Q: What surface of the target does this antibody Fv cover?

A: A helical face of the cellobiose-specific IIA component of the PTS system from Halanaerobium, where charged side chains mix with hydrophobic ones. All structures and binding outcomes here are computed predictions, and none has been measured.

Q: Here is the target: MMELQNALIEIISISGEVKKKFLKAVKYAKNNEFEQAEEIFNEAEDQLIKAHLKQTELIKQEANGDKIEGSLMLTHAQDHLMTAILLKDMAQEFIDLYDRFESE

And here is the starting Fv: VH: EVQLVESGGGLVQPGGSLRLSCAASGFTLSKHWMNWVRQAPGKGLEWVSWIKPRSDDSYYADSVKGRFTISRDNAKNSLSLQMNSLRDEDTAVYYCARLSFSYDELGPDVWGQGTTVTVSS VL: DIQMTQSPSSVSASVGDRVTITCRASQGKDVVDAWYQQKPGKAPKFLIYAFPPPQSGVPSRFSGSGSGTDFTLTISSLQPEDFATYYCLQRNLYLITFGGGTKVEIK

Co-folded model of the target and the binder:
Amino acid sequence: MMELQNALIEIISISGEVKKKFLKAVKYAKNNEFEQAEEIFNEAEDQLIKAHLKQTELIKQEANGDKIEGSLMLTHAQDHLMTAILLKDMAQEFIDLYDRFESE
Amino acid sequence: EVQLVESGGGLVQPGGSLRLSCAASGFTLSKHWMNWVRQAPGKGLEWVSWIKPRSDDSYYADSVKGRFTISRDNAKNSLSLQMNSLRDEDTAVYYCARLSFSYDELGPDVWGQGTTVTVSS
Amino acid sequence: DIQMTQSPSSVSASVGDRVTITCRASQGKDVVDAWYQQKPGKAPKFLIYAFPPPQSGVPSRFSGSGSGTDFTLTISSLQPEDFATYYCLQRNLYLITFGGGTKVEIK
Repeated sequence: MMELQNALIEIISISGEVKKKFLKAVKYAKNNEFEQAEEIFNEAEDQLIKAHLKQTELIKQEANGDKIEGSLMLTHAQDHLMTAILLKDMAQEFIDLYDRFESE
Repeated sequence: EVQLVESGGGLVQPGGSLRLSCAASGFTLSKHWMNWVRQAPGKGLEWVSWIKPRSDDSYYADSVKGRFTISRDNAKNSLSLQMNSLRDEDTAVYYCARLSFSYDELGPDVWGQGTTVTVSS
Repeated sequence: DIQMTQSPSSVSASVGDRVTITCRASQGKDVVDAWYQQKPGKAPKFLIYAFPPPQSGVPSRFSGSGSGTDFTLTISSLQPEDFATYYCLQRNLYLITFGGGTKVEIK
């Protein structure tokens, strides 16, 4: 139970930080700072992998028959992770758009 | 629609060099972790190297470190493996593979059919 | 580095048999574990993650289970198309390691 709460807190914390970095990458691209945009995007992606691996641990626990009880904190952590994954994909599209926009 | 096609394999003498290529279609190669994986005749799979998306950061198995160089050409949407100082144990089928990074997938998801490298006198 | 021990190295079985393949890894935390299938002369292909939920397009006779550093692929009723070599894979943030492989052969 304590280990579950710590995993959920970690997922929430990493996902929140990652979202800020993806948004900052878009802001760099908006200002023609594409090298900085790529750098911070890559940092965010590395951190996102860590959060995803923590979720994988929860999946392993449930698959082994250790029922994970539903909670608002569990839902909150999953929402943060899913929105961070979506923001990664969207941030890449916005960076690509700014890159095309600038080259014209 | 997503496809990887390796080329550049062949016969080479020990101490020689060879450059493998992997052409990607259906996706932008530079936005994905890309890998080389090899399989010696009658043996299992051995991971060789990866290159990070959006950068030249790369990593190598100890067995090839210092001899092999992974790189990509964004304009051609292709991956390369420069192999120098080849040894008998480098004889294998070499696969190009894309790593998936999504909610449900965190491993190699697309593989080429392989190209054969034979190091022999 | 991740160390992987896959067993057995081969198994002879008949159609309809239950087959179990096991991997033991040096790491069991902060990793993804998966199974790959390779038929002769073909590239390996992704089969399943070591821990459900089920993936679409994968026959239900394939299942994964495990705990900590040990994980298992089970084929509940072997079919003719399942005679192949199976590899476990473990990935962490930067490292990818395959198991030694298990050849499933017709008895």

How do they meet?

A: Numbering sequentially along each chain, heavy CDR-H1 lies by target Q92 and D96, CDR-H2 by target E38 through D46, and CDR-H3 by target L48, I49 and H52. The light chain follows the target from D46 to N64.

Q: Relative to the start, would heavy K52R with light F51Y be expected to raise or lower binding?

A: Raise it, most likely, and this variant becomes the current lead. In CDR-H2, the lysine forms a salt bridge with target D46, while arginine's broader tip bridges E45 as well and hydrogen-bonds to the N42 backbone. In CDR-L2, the phenylalanine rests on target K60 and A63, and tyrosine lies across T56, I59 and K60. This comparison cannot divide the credit.

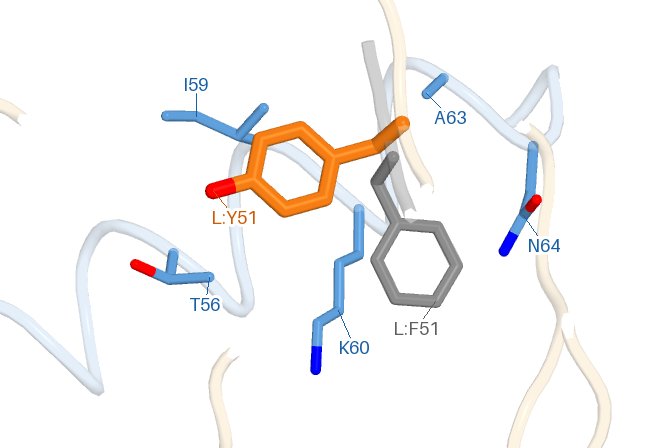
Light F51Y beside target T56, I59, K60 and A63, with the old side chain gray, the new one orange and target residues blue. Only one of the repeated predictions is pictured each time, with dashes for its possible hydrogen bonds; the text counts only contacts that most of the models share.

Q: Is heavy S102R predicted to improve on the current lead?

A: No, it's roughly neutral, so serine stays. This CDR-H3 serine only grazes target I85, and arginine only grazes target H52, finding no partner for its charge.

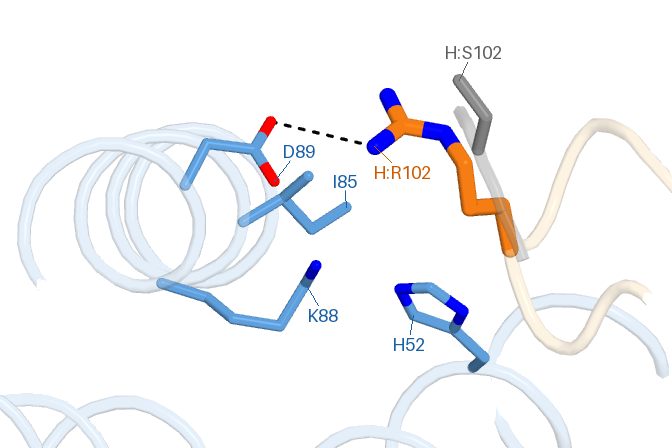
Heavy S102R near target H52 and I85, with the old binder laid onto the new pose.

Q: Is light G28Y likely to make the binder stickier?

A: No, predicted binding is about unchanged, and glycine stays. From CDR-L1 it brushes target E57 and K60, whereas tyrosine leans on K60 and adds a backbone hydrogen bond to it. Light G66 loses its hydrogen bond to target N64, among other shifts, so gains and losses may cancel.

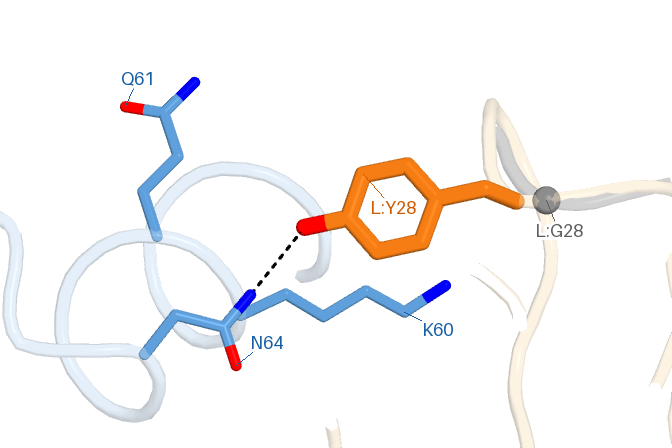
Light G28Y beside target K60, Q61 and N64.

Q: In the model, do heavy W33K and heavy F101T tighten or loosen the complex?

A: They loosen it, and neither is kept. The CDR-H1 tryptophan presses against target E45 and hydrogen-bonds to it, while the CDR-H3 phenylalanine covers target L48, I49 and K88. Their replacements scarcely reach the surface. Losing broad aromatic contact is a plausible cause, though neither mutation can be blamed separately.

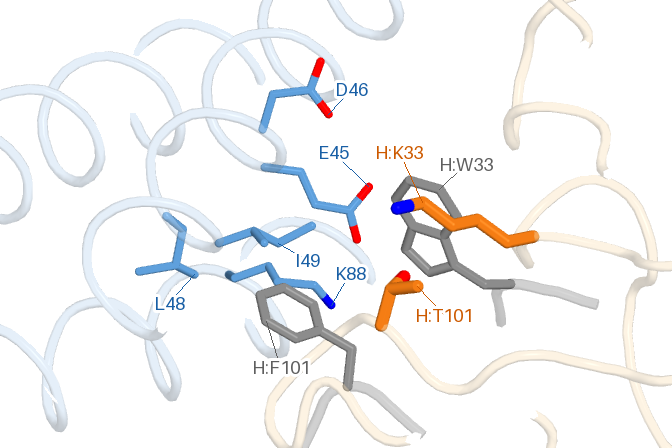
Heavy W33K and F101T against target E45, L48, I49 and K88.

Q: What would you expect light L93M to do to binding strength?

A: Probably nothing, so leucine stays. Either side chain at this CDR-L3 position sits against target D46 and I49, which suggests that similarly sized hydrophobic residues do the same job.

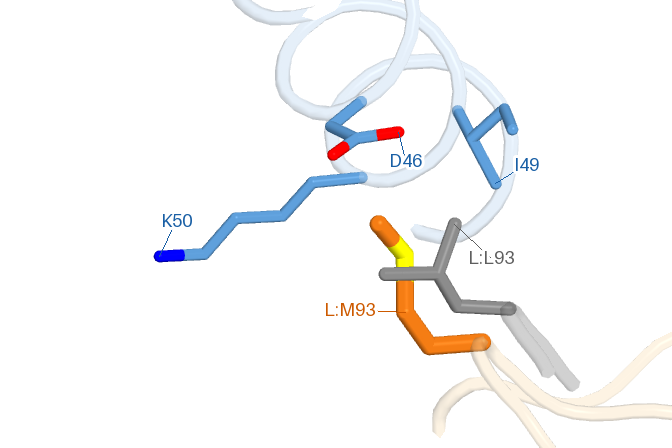
Light L93M beside target D46, I49 and K50.

Q: True or false: light Y94R weakens predicted binding.

A: False, it is predicted to strengthen it, and this variant is now the current lead. The CDR-L3 tyrosine hardly meets target D46, but arginine forms a salt bridge with it. A long, positive side chain appears to suit this acidic spot. Heavy S55 also gains a hydrogen bond to target E38.

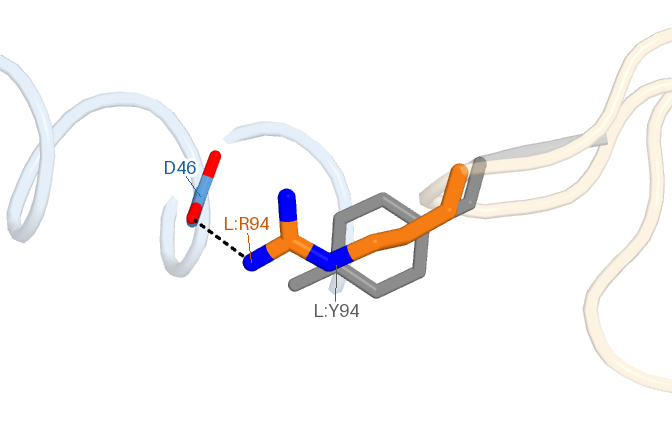
Light Y94R beside target D46.

Q: Would light K29H with light L93H be expected to raise or lower binding?

A: Neither; it would likely stay about level, and the current lead stands. In CDR-L1, histidine settles against target E57, which lysine only skims. In CDR-L3, histidine trades leucine's contact with target D46 and I49 for K50. Light R94 loses its salt bridge, perhaps offset by the closer contact around target E57.

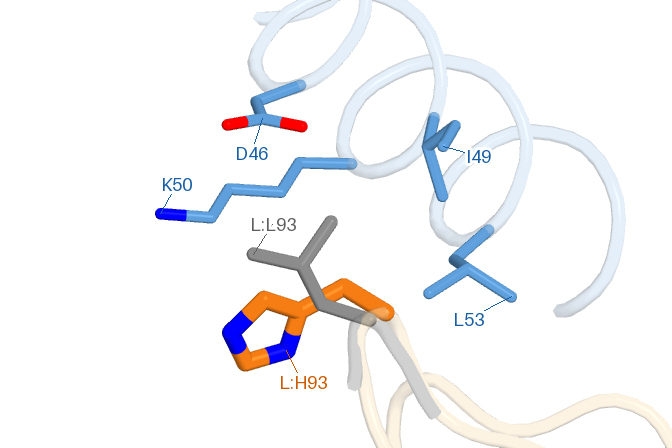
Light L93H among target D46, I49, K50 and L53.

Q: Does light D30W improve predicted binding?

A: No, it makes it worse, so aspartate stays. This CDR-L1 residue forms a salt bridge with target K54 but sits near the like-charged E57. Tryptophan lies against both and keeps the backbone hydrogen bond to E57. The bridge disappears, as do distant heavy-chain bridges to target E93 and D96, so the bulky ring may disturb the wider fit.

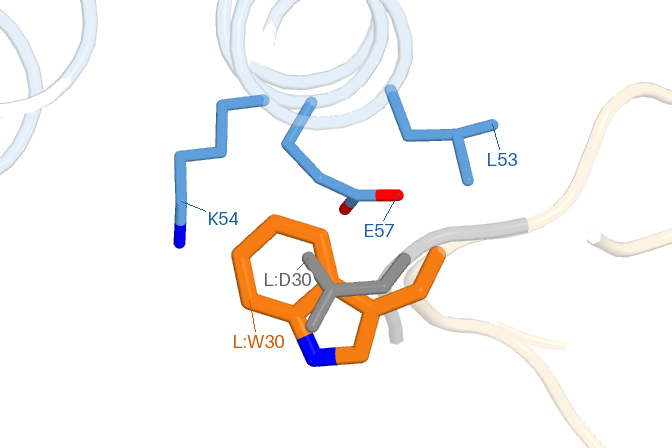
Light D30W beside target L53, K54 and E57.

Q: Is heavy L106I likely to make the binder stickier?

A: No, it is predicted to be less sticky and is set aside. Both isomers touch target H52 from CDR-H3, but heavy Y103 loses its hydrogen bond to target Q78. Branching nearer the backbone may nudge the loop; the direct contact doesn't explain the drop.

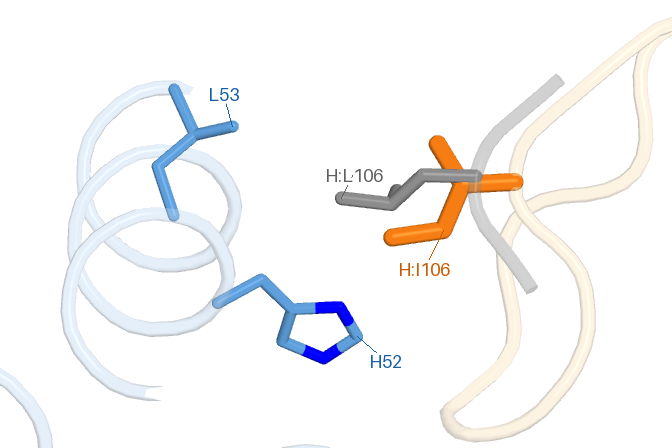
Heavy L106I beside target H52 and L53.

Q: Does heavy L106Y tighten or loosen the modelled complex?

A: It loosens it, so leucine remains. Tyrosine gives up leucine's hold on target H52 and finds no lasting partner. Heavy S102 also loses its backbone hydrogen bond there, and heavy W33 and F101 lose some packing. The larger ring probably fits this space poorly.

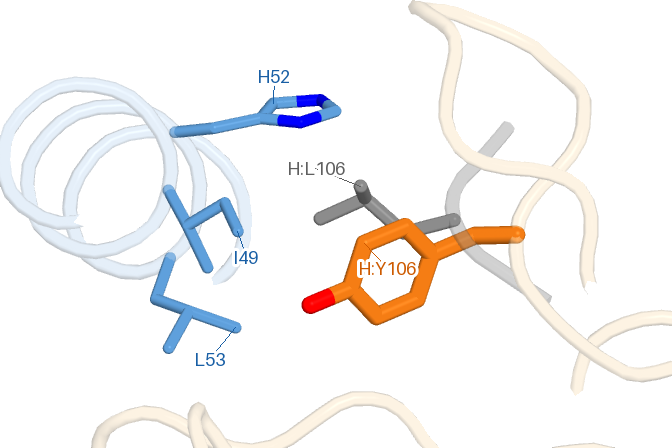
Heavy L106Y near target I49, H52 and L53.

Q: What would you expect from light Y51F, which restores the starting residue?

A: Probably weaker binding, so tyrosine is retained. It spans target T56, I59 and K60, while phenylalanine keeps only K60, and light P52 comes away from target A63. The hydroxyl seems to help seat the ring, although no hydrogen bond from it appears.

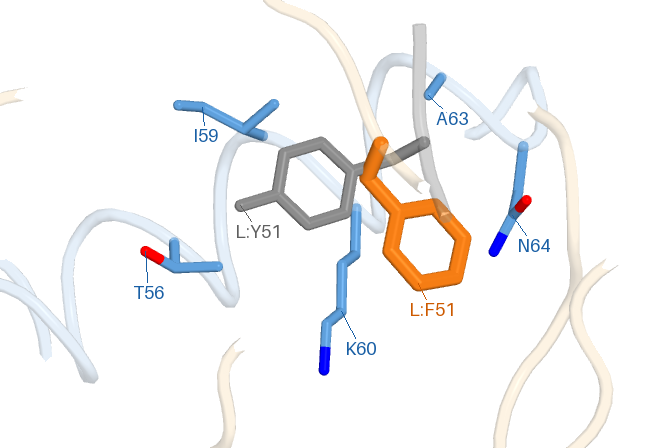
Light Y51F beside target T56, I59, K60 and A63.

Q: True or false: the reversion heavy R52K makes a weaker binder in the model.

A: True, far weaker, and arginine stays. Lysine keeps the salt bridge to target D46 but loses the one to E45, along with the contacts to N42. Positive charge alone seems insufficient: arginine's flat guanidinium group can engage several neighbouring oxygens at once.

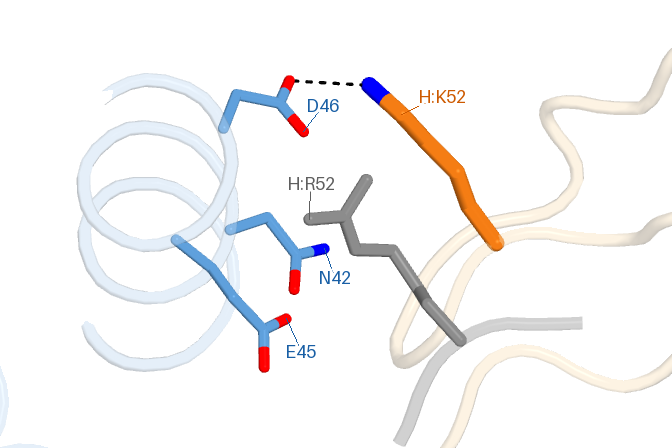
Heavy R52K beside target N42, E45 and D46.

Q: Would heavy S30R be expected to raise or lower binding?

A: Raise it, most likely, and it joins the current lead. The CDR-H1 serine has no consistent contact with the target, whereas arginine reaches target D96 and forms a salt bridge. Heavy K31 also gains contact with target Q92. Length and positive charge probably both help at this acidic edge.

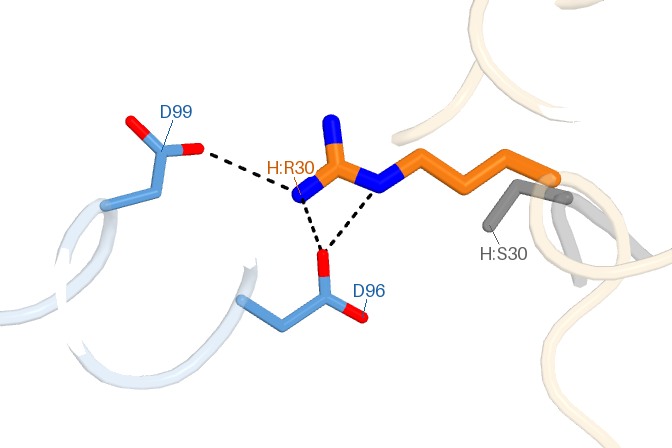
Heavy S30R near target D96 and D99.

Q: Does light R91S improve computed binding?

A: Yes, and this variant becomes the current lead. The CDR-L3 arginine only brushes target I49, and serine makes no regular contact, so direct interactions don't explain the gain. Heavy F101 now reaches target H52, hinting that removing a bulky charged group lets nearby loops settle.

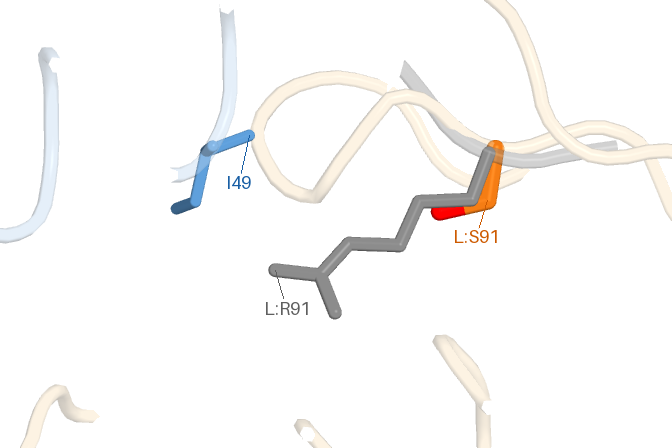
Light R91S near target I49.

Q: Are light D30N and light P52R together likely to make the binder stickier?

A: No, expected binding is about unchanged, and neither is kept. Asparagine preserves the backbone hydrogen bond to target E57 while shedding both the attraction to K54 and the repulsion from E57, which may balance. In CDR-L2, proline's contact with target A63 gives way to arginine's glancing touch on I59.

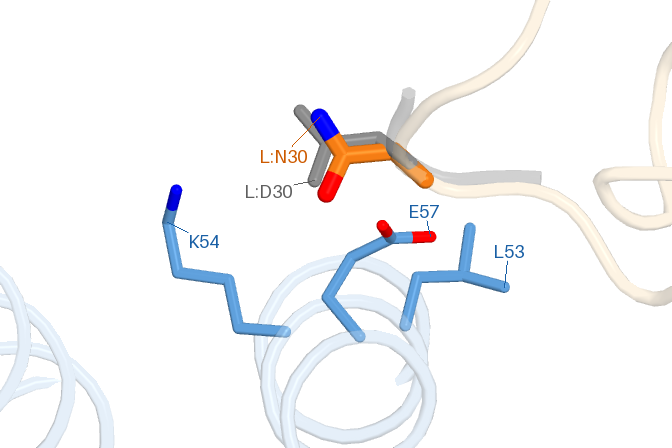
Light D30N beside target L53, K54 and E57.

Q: In the model, does heavy F101R tighten or loosen the complex?

A: It loosens it greatly, so phenylalanine stays. The ring nestles among target E45, L48, I49, H52 and K88, while arginine merely skims I49. Heavy K31 also loses contact with target Q92 and E93. A flexible, charged side chain is probably a poor match for this patch of nonpolar groups.

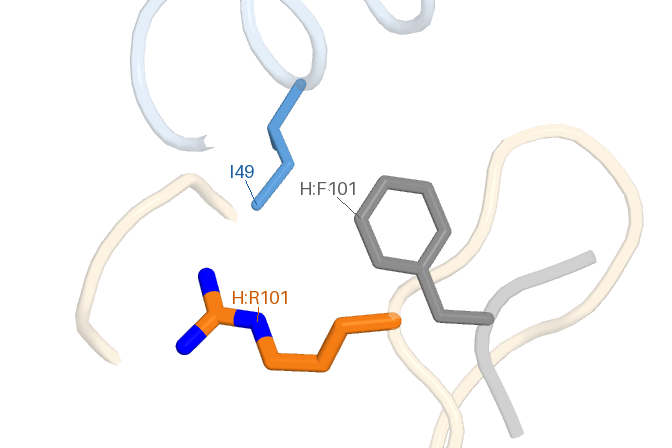
Heavy F101R near target I49, with the old binder laid onto the new pose.

Q: What would you expect heavy R52I to do to binding?

A: Probably weaken it sharply, and it is not kept. Isoleucine cannot reproduce arginine's polar bonds to target N42, E45 and D46. It rests on target I49 instead, and the binder adopts a different pose, suggesting that the arginine helps set the orientation.

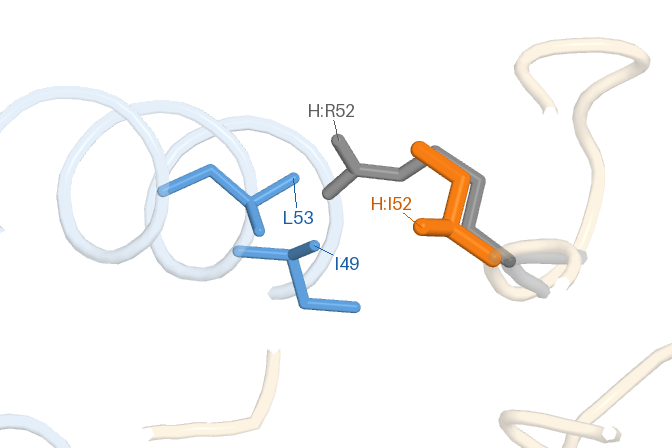
Heavy R52I near target I49 and L53, with the old binder laid onto the new pose.

Q: True or false: heavy R52E with heavy R54Y weakens predicted binding.

A: True, by a wide margin, and the current lead stands. No reliable binding arrangement emerges, so the new contacts can't be described. Glutamate would bring negative charge toward target E45 and D46, and tyrosine cannot replace the salt bridge from heavy R54 to target D96. Either could contribute.

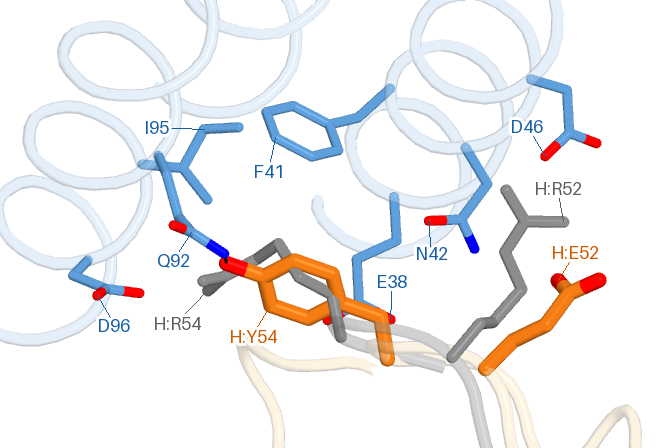
Heavy R52E and R54Y with target E38, F41, N42, D46, Q92 and D96.

Q: Which variant ranks best overall?

A: The one carrying heavy S30R and K52R with light F51Y, R91S and Y94R. It is predicted to bind far better than the start, with a confidently modelled interface. Its sequence is: VH: EVQLVESGGGLVQPGGSLRLSCAASGFTLRKHWMNWVRQAPGKGLEWVSWIRPRSDDSYYADSVKGRFTISRDNAKNSLSLQMNSLRDEDTAVYYCARLSFSYDELGPDVWGQGTTVTVSS VL: DIQMTQSPSSVSASVGDRVTITCRASQGKDVVDAWYQQKPGKAPKFLIYAYPPPQSGVPSRFSGSGSGTDFTLTISSLQPEDFATYYCLQSNLRLITFGGGTKVEIK

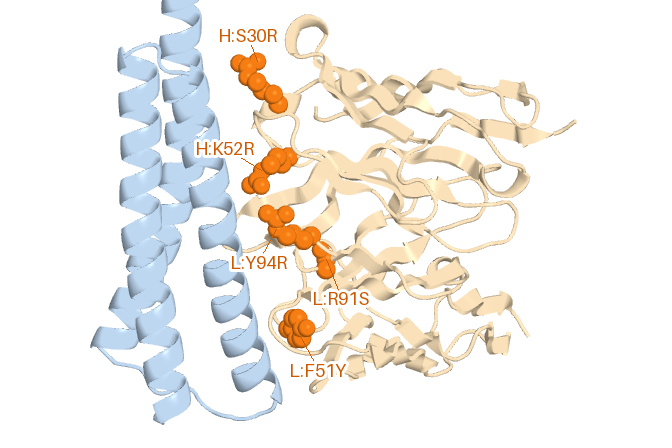
The whole final complex, with the target pale blue, the binder pale orange and side chains that differ from the start as orange spheres.

Q: What does this target want from a binder?

A: The predictions favor arginines that reach its acidic residues. Heavy R52 stands out, engaging target N42, E45 and D46 where even lysine falls far short. Light R94 also meets target D46, and heavy R30, K31 and R54 gather around target D96.

They also favor well-fitted rings and hydrophobic side chains: heavy F101 over target L48 and I49, heavy W33 by target E45, heavy L106 against target H52, and light Y51 across target T56, I59 and K60. Small serine does better than arginine at light 91, while light 28, light 93 and heavy 102 tolerate the replacements tried.

The predictions argue against adding positive charge indiscriminately, since arginine gains nothing at heavy 102 and costs a great deal at heavy 101. They also disfavor giving up heavy R52, placing tryptophan at light 30, and swapping heavy L106 for tyrosine or even isoleucine.